# Side-chain changes in a minibinder against a HEPN domain-containing protein

The target was a HEPN domain-containing protein.

Target sequence: MIKIEIAEHINQYEYNEKVIEWCQSSEFPYYDWVIIITFYSALHKIDCCLHQIGLTDRDITSFRNEAKYGHQARNYEVMLNFKEIKQDYITLYTECRKLRYDQYKLNDISKEDLESFINIWYNKIKPFSLSKRSNSSKEIKRRRYKRKI

Starting minibinder sequence: GYSEEDYDELAEILEDYIEDSRERGEKITEEKTIELIDVFGLDAKDFLRVVEEAEKRLKKKKQDKETKEMLKMARLMKRVLERKL

Modelled complex:
């Protein structure tokens, strides 16, 4: 089950990476859409990491069995489990959410805004991996989560 | 609604966020405080309670320089949220 879900997130991450690369090389001018695609690339990377520590898609999108706000449940898990990248991910989330208010016109997002989004925050998440973390650290985070619930 | 245990857990998470921000030299501005309401998935009243619990947790710690700075950050967040309400 968890291995199947990981493969699905990897496939979507790789797909989004190809789109990002094409947008950059082609000078695609709709920077708000590139930010959205980039955030979801980060989201799939994060979900892969959360699956690797044993959380299912339901665990990631549900908070304390109340099934409230899928992104916020993920935000909680990231803040709890991935301290080294949590603020970078949260910044990607908040900047992407600003675009969803429909208050921004297409020209309100500059190329420099996109470059900051990718180079400062997304590029911190892109190389993030659990393969170099100790199993004891992984077990401690899961134990704390279970005891709190 | 959320239980007392839920608020304690959320306050621990917020405390960790404040600590990381201090370590990175990043300020939690008024804008960031408002954004965190959405990040946590709470309304402003519930998030204010999370901030109040985080402040309470910090007060119980030894008041070294780090803890005092984190308390200042938590109190700033509390003031921002009180004005919003």
């Amino acid at each position: 089950m968890i291995k199947i879900e990981i493969a699905e997130h990897i496939n979507q991450y790789e797909y989004n990476e190809k789109v990002i690369e094409w947008c950059q090389s082609s000078e695609f001018p709709y920077y708000d859409w590139v930010i959205i695609i980039t955030f979801y690339s980060a989201l799939h990377k994060i979900d892969c990491c959360l699956h690797q520590i044993g959380l299912t898609d339901r665990d990631i999108t549900s908070f304390r069995n109340e099934a409230k706000y899928g992104h916020q449940a993920r935000n909680y898990e990231v803040m709890l489990n991935f301290k080294e990248i949590k603020q970078d991910y949260i910044t990607l989330y908040t900047e992407c959410r600003k675009l969803r208010y429909d208050q921004y016109k297409l020209n309100d997002i500059s190329k420099e805004d996109l470059e900051s989004f990718i180079n400062i925050w997304y590029n911190k998440i892109k190389p993030f991996s659990l393969s170099k973390r100790s199993n004891s650290s992984k077990e401690i985070k899961r134990r704390r989560y279970k005891r709190k619930i | 609604g959320y239980s007392e245990e839920d608020y304690d857990e959320l306050a621990e998470i917020l405390e960790d966020y404040i600590e990381d921000s201090r370590e990175r030299g990043e300020k939690i501005t008024e804008e960031k405080t408002i954004e965190l309401i959405d990040v946590f998935g709470l309304d402003a009243k519930d998030f204010l309670r999370v901030v109040e619990e985080a402040e309470k947790r910090l007060k119980k710690k030894k008041q070294d320089k780090e803890t005092k700075e984190m308390l200042k950050m938590a109190r700033l967040m509390k003031r921002v949220l009180e004005r919003k309400l």

All structures and binding effects described here were computed, and none has been tested by experiment.

## D38E and V39I

The first variant changed two neighbors in binder helix 2. D38 had hydrogen-bonded to target Q72 and Y93 and formed a salt bridge with R97, while V39 had nestled against target N75, M79, I90 and Y93. Predicted affinity fell. E38 kept those polar partners, and I39 traded packing against target N75 for T94, which binder E35 no longer touched. The longer side chains may have fitted less comfortably, but neither could be blamed individually.

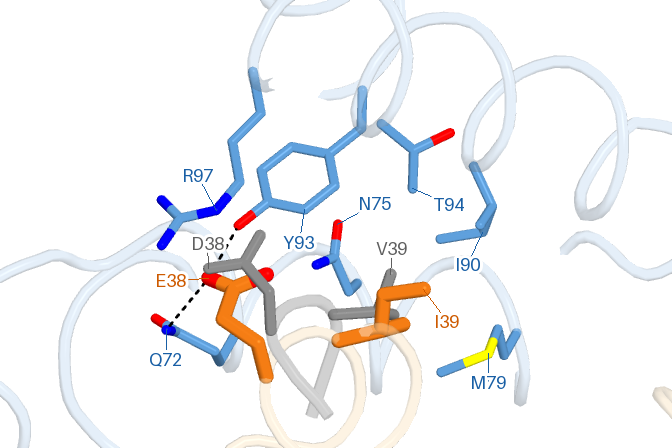
Binder changes D38E and V39I near target Q72, N75, M79, I90, Y93 and R97, with old side chains gray, new ones orange and target residues blue. These views use one predicted model apiece and draw its polar contacts as dashes; the text goes by what most predictions agree on, which may be fewer bonds.

## Y17F

In binder helix 1, Y17 lay against target Q87 and shared a backbone hydrogen bond with it. Removing the hydroxyl was predicted to be neutral. F17 preserved both interactions and also reached target I90, suggesting that the ring was sufficient. The starting design remained the running best.

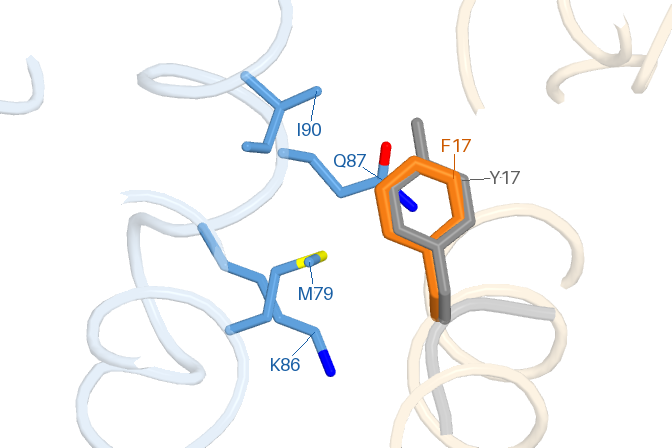
Binder change Y17F beside target M79, K86, Q87 and I90.

## K32E

K32, in binder helix 2, only grazed target T94. With its charge reversed, the variant was inferior by the score. E32 made no persistent contact with the target, and the loss of so marginal a touch did not explain the result.

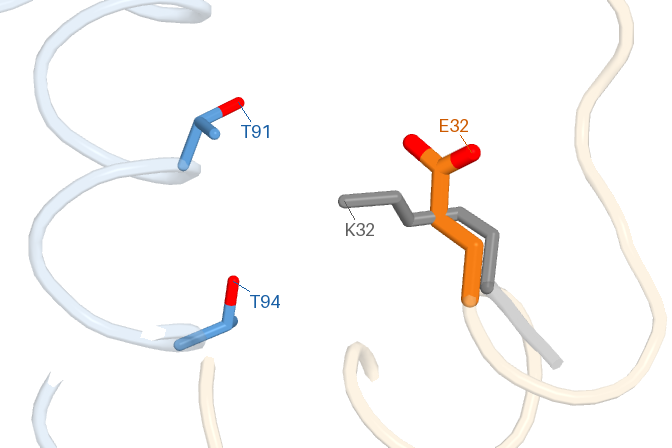
Binder change K32E with target T91 and T94.

## V39N

This change put a polar amide in place of binder V39, which sat among target N75, M79, I90 and Y93. It was predicted to be highly deleterious, and no reliable binding arrangement emerged. Asparagine is close to valine in size but costly to strip of water, so it probably suited this largely nonpolar patch poorly.

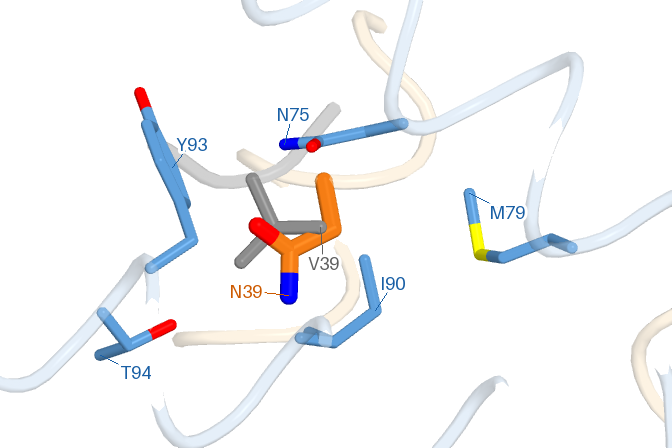
Binder change V39N among target N75, M79, I90, Y93 and T94.

## L10I

L10, in binder helix 1, rested on target Y76. The isoleucine variant was expected to be a stronger binder and became the running best. I10 still touched target Y76, and binder F40 gained both packing and a backbone hydrogen bond with that tyrosine, although binder E9 lost its hydrogen bond to it. Moving the side-chain branch probably let the two helices settle better around the ring.

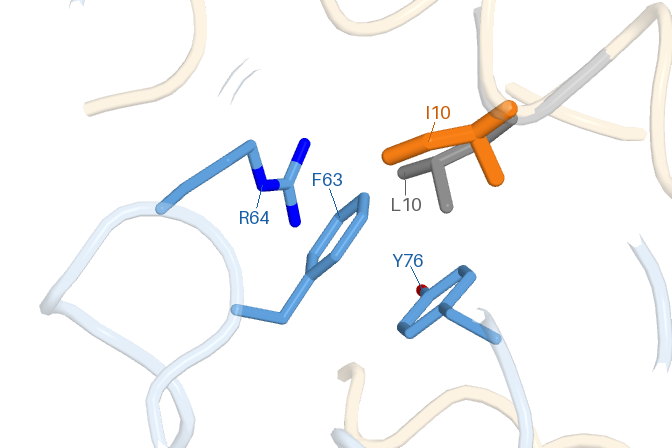
Binder change L10I beside target F63, R64 and Y76.

## D6N

In the running best, D6 of binder helix 1 made only faint contact with target R64 and K146. Predicted affinity fell sharply when its charge was removed. The binder shifted, leaving N6 at the fringe of target E95; binder I13 lost target Y76, and binder D38 lost a hydrogen bond to target Q72. The carboxylate may have helped orient the helix toward basic residues, though its sparse contacts gave little warning of so large an effect.

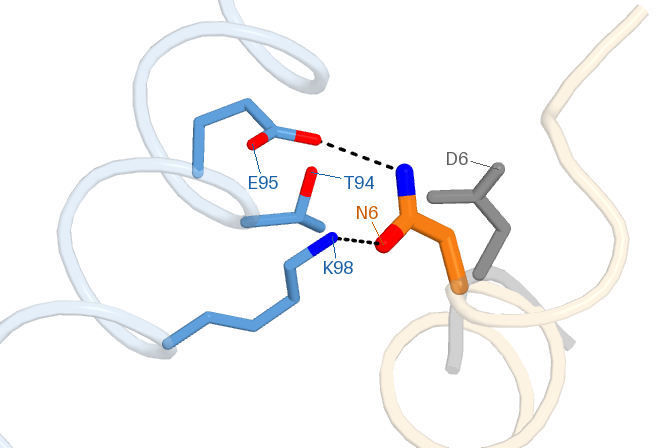
Binder change D6N near target T94, E95 and K98, with the old binder laid onto the new pose.

## E9D and D38L

Binder E9, in helix 1, leaned on target K146, while binder D38 engaged target Q72, Y93 and R97. Together, the changes were predicted to be very harmful, and the model could not place the binder with confidence. Leucine could not reproduce the polar bonds of D38, but this variant alone could not show which change was responsible.

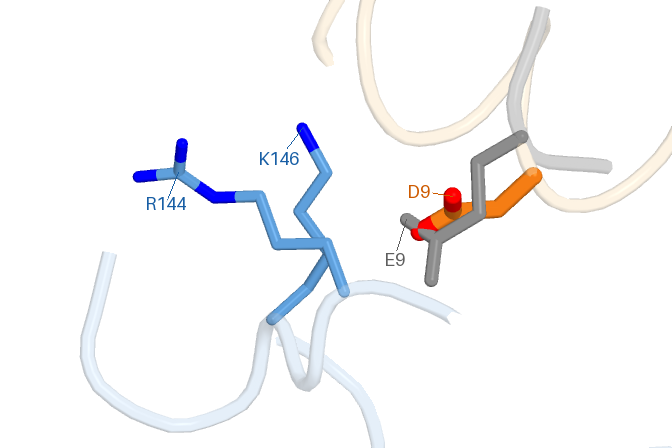
Binder change E9D near target R144 and K146, with the variant laid onto the earlier design's pose.

## E9D

Next, binder E9, the neighbor of target K146, was shortened on its own. This was predicted to be harmless, though not helpful, and the L10I design stayed the running best. D9 formed a salt bridge with target R144 and touched Y145, as did binder I13. By inference, the preceding loss came from D38L, either alone or in combination with E9D.

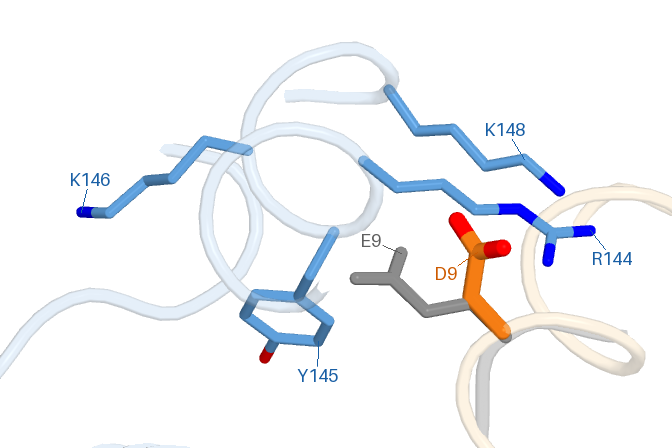
Binder change E9D beside target R144, Y145, K146 and K148.

## D20I and K32T

D20, in binder helix 1, lay against target K86 and Q87 and paired with the charge of K86. Binder K32 merely brushed target T91 and T94. The double variant was far inferior by the score. T32 had no lasting partner, and a shift of the binder carried I20 to target F63, Q72 and Y76, while binder I10 and F40 lost their hold on Y76. Exchanging a charged anchor for a hydrophobic group may have favored this displacement, but K32T could also have contributed.

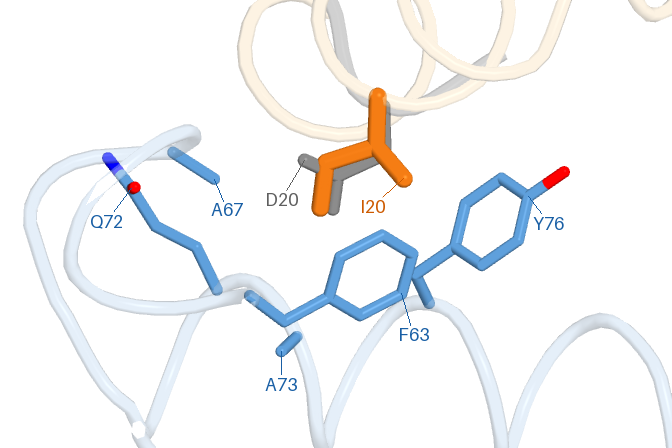
Binder change D20I near target F63, Q72 and Y76, with the old binder laid onto the new pose.

## S21I and E35R

Binder S21, in helix 1, hydrogen-bonded to target Q87. Binder E35, in helix 2, touched target T94 and formed a salt bridge with K98, despite lying near the acidic E95. The variant was expected to be a much weaker binder. I21 scarcely reached target Q87, and R35 brought a positive charge up against target K98. The lost hydrogen bond and the new repulsion were both plausible causes.

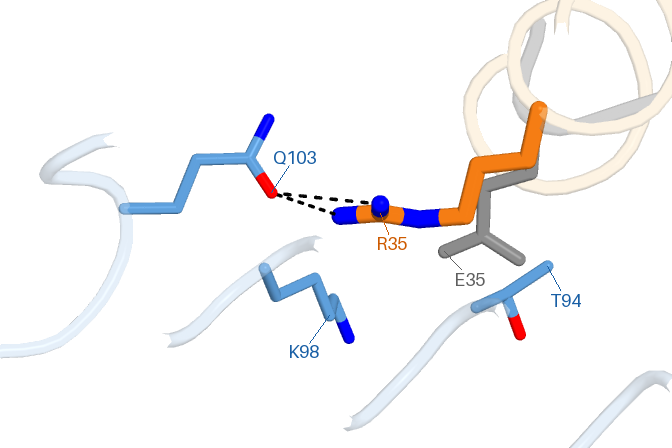
Binder change E35R with target T94, K98 and Q103.

## E9Y and E35D

Here binder E9, which touched target K146, became aromatic, and binder E35, beside target T94 and K98, was shortened. Predicted affinity rose, making this the running best, with L10I retained. D35 kept the contacts of E35, whereas Y9 packed against target F63, R142 and Y145. The binder shifted: its Y2 gained target F63 and Q72 and its D6 settled against target R64, while its D38 let go of Q72. The ring offered a broad surface for aromatic neighbors and an arginine, a plausible source of the gain, although neither change was tested alone.

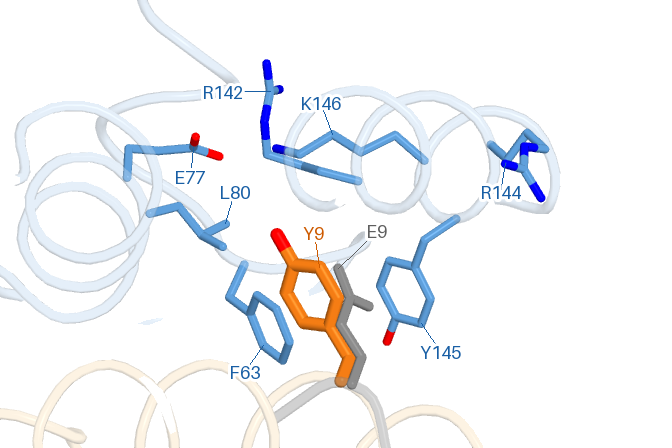
Binder change E9Y among target F63, L80, R142, R144, Y145 and K146.

## E5M and D16Y

Two acids in binder helix 1 were replaced: E5, which formed a salt bridge with target K148, and D16, which formed one with target K138. The pair was predicted to be deleterious. Neither new residue found a stable partner, and the binder moved, losing contacts made by its Y2 and D6. The lysine-rich end of the target apparently preferred acids to uncharged bulk, though the two contributions were not separated.

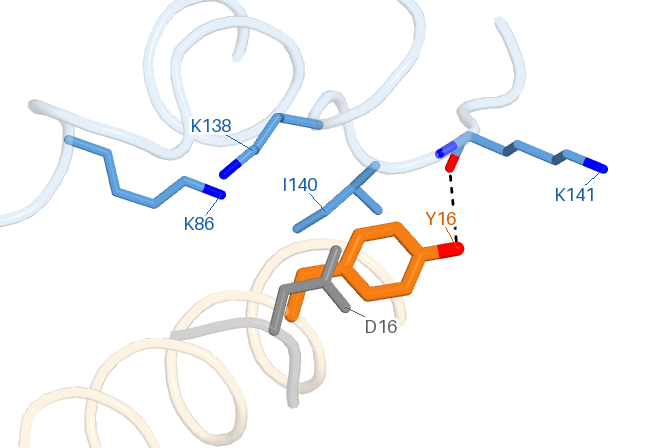
Binder change D16Y with target K86, K138, I140 and K141.

## D6T and R24M

By now binder D6 formed a salt bridge with target R64 and a hydrogen bond with Y145. Binder R24, further along helix 1, touched target Q87 and paired with D88, near the like charge of K124. Replacing both caused a steep fall in predicted affinity. The binder adopted a different pose, with T6 bonded to target T94 and M24 just reaching target R143. The two salt bridges may have held the helix in register. The result echoed D6N, but could not be assigned to position 6 alone.

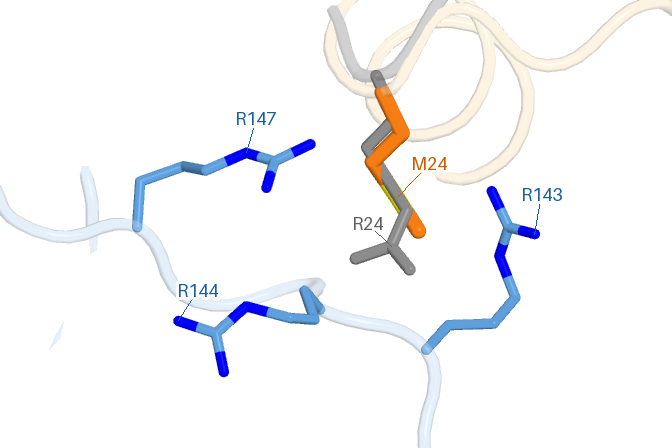
Binder change R24M near target R143, R144 and R147, with the old binder laid onto the new pose.

## Y2E

Y2, in the binder's N-terminal loop, touched target F63 and hydrogen-bonded to Q72. Predicted affinity was essentially unchanged with glutamate, and the change was not kept. E2 formed a salt bridge with target R64 but approached the acidic E66, while binder D6 lost its packing on R64 and its bond to target Y145. Gains and losses seemed to cancel.

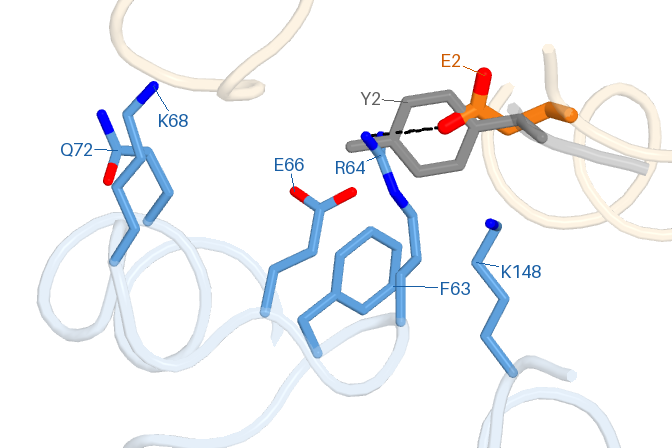
Binder change Y2E near target F63, R64, E66, K68 and Q72.

## E23W

E23, in binder helix 1, formed a salt bridge with target K83. Tryptophan here was predicted to be harmful. W23 made no consistent target contact, and binder Y2, D6 and Y9 each lost an interaction, although Y9 picked up target R147. A useful charge pair had probably been exchanged for a ring with nothing to rest on.

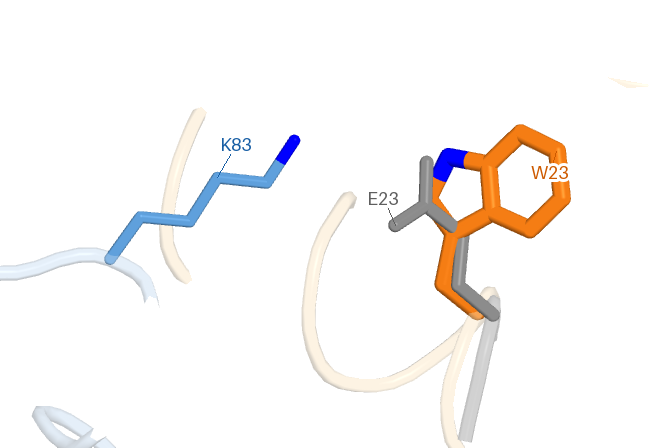
Binder change E23W beside target K83.

## D16E and Y17H

Binder D16 paired with target K138, and the adjacent Y17 both packed against and hydrogen-bonded to target Q87. This variant was inferior to the running best by the score. E16 switched its salt bridge to target R142, while H17 only skimmed target K86 and Q87, and binder D20 lost its hydrogen bond to Q87. Given the earlier tolerance of phenylalanine, the smaller, more polar histidine may have covered Q87 poorly, but D16E could have shared the cost.

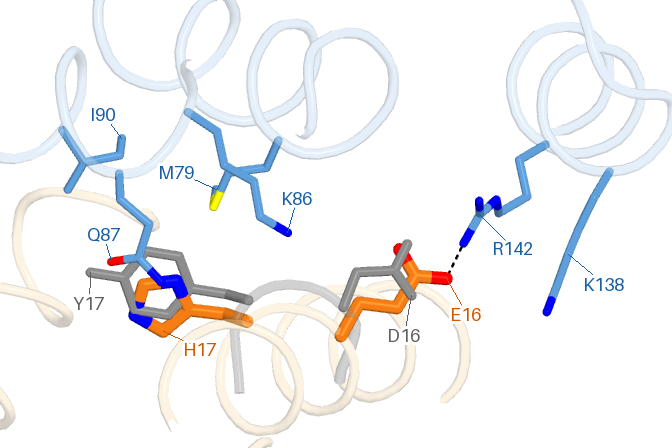
Binder changes D16E and Y17H near target K86, Q87, I90, K138 and R142.

## D38W

Binder D38 still hydrogen-bonded to target Y93 and formed a salt bridge with R97. Tryptophan was predicted to be neutral and was not carried forward. W38 lay against target R97 and K98, while binder D6 and Y9 lost contacts with target Y145. An indole can lie favorably along basic side chains, which may have compensated for the missing salt bridge. Leucine lacks such a ring, though it was tried in an earlier design and alongside another change.

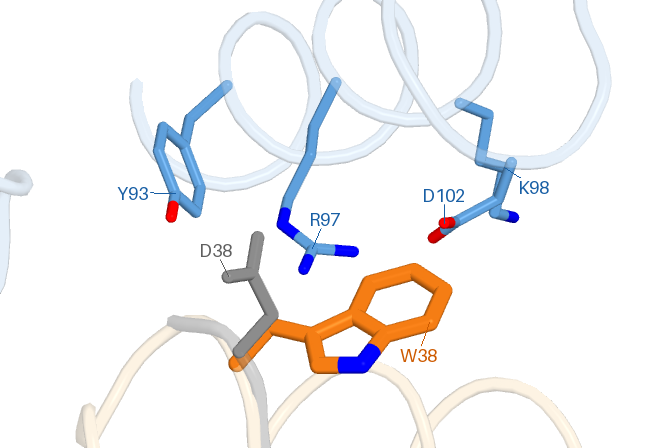
Binder change D38W beside target Y93, R97, K98 and D102.

## The final design

The best design overall carried E9Y, L10I and E35D. It was far superior to the start by the score, and its interface was modeled with confidence.

Final sequence: GYSEEDYDYIAEILEDYIEDSRERGEKITEEKTIDLIDVFGLDAKDFLRVVEEAEKRLKKKKQDKETKEMLKMARLMKRVLERKL

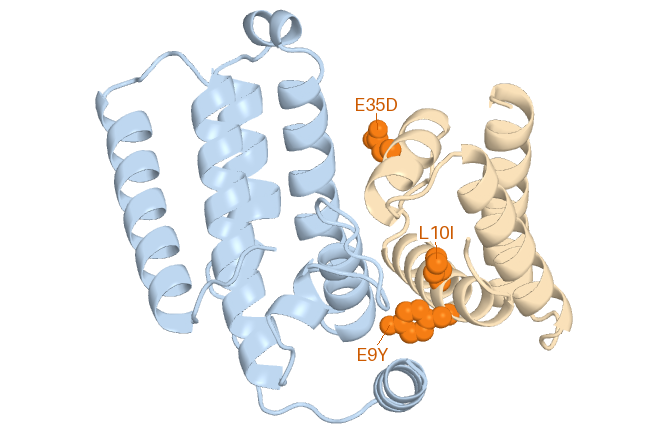
The whole final complex, with the target pale blue, the binder pale orange and side chains that differ from the start as orange spheres.

## What the predictions favored

The predictions favored a nonpolar center, with binder I10, I13, V39 and F40 covering target Y76, M79, L80, I90 and Y93. Isoleucine was preferred to leucine at binder position 10, and position 39 suited a small hydrophobic residue rather than a polar amide. Beside this center, tyrosine or phenylalanine served at binder position 17, against target Q87. Tyrosine at binder position 9, against target F63, R142 and Y145, was favorable in combination with E35D.

Around the center, the models favored acids facing basic target residues: binder D6 toward R64 and E23 toward K83. Paired changes gave less direct support to binder E5, D16, D20 and an acid at position 35, facing target K148, K138, K83 and K98 respectively, and to the polar contacts of binder S21 and R24 with target Q87 and D88. Binder position 2 accepted tyrosine or glutamate, and position 38 accepted aspartate or tryptophan, but apparently not leucine.

The changes to avoid, by these predictions, were neutralizing binder D6, making position 39 polar, and trading salt bridges for bulky groups with no surface to meet. A positive charge opposite target K98 was also suspect. Nor was extra negative charge favored everywhere, since binder K32 was preferred to glutamate despite hardly meeting the target.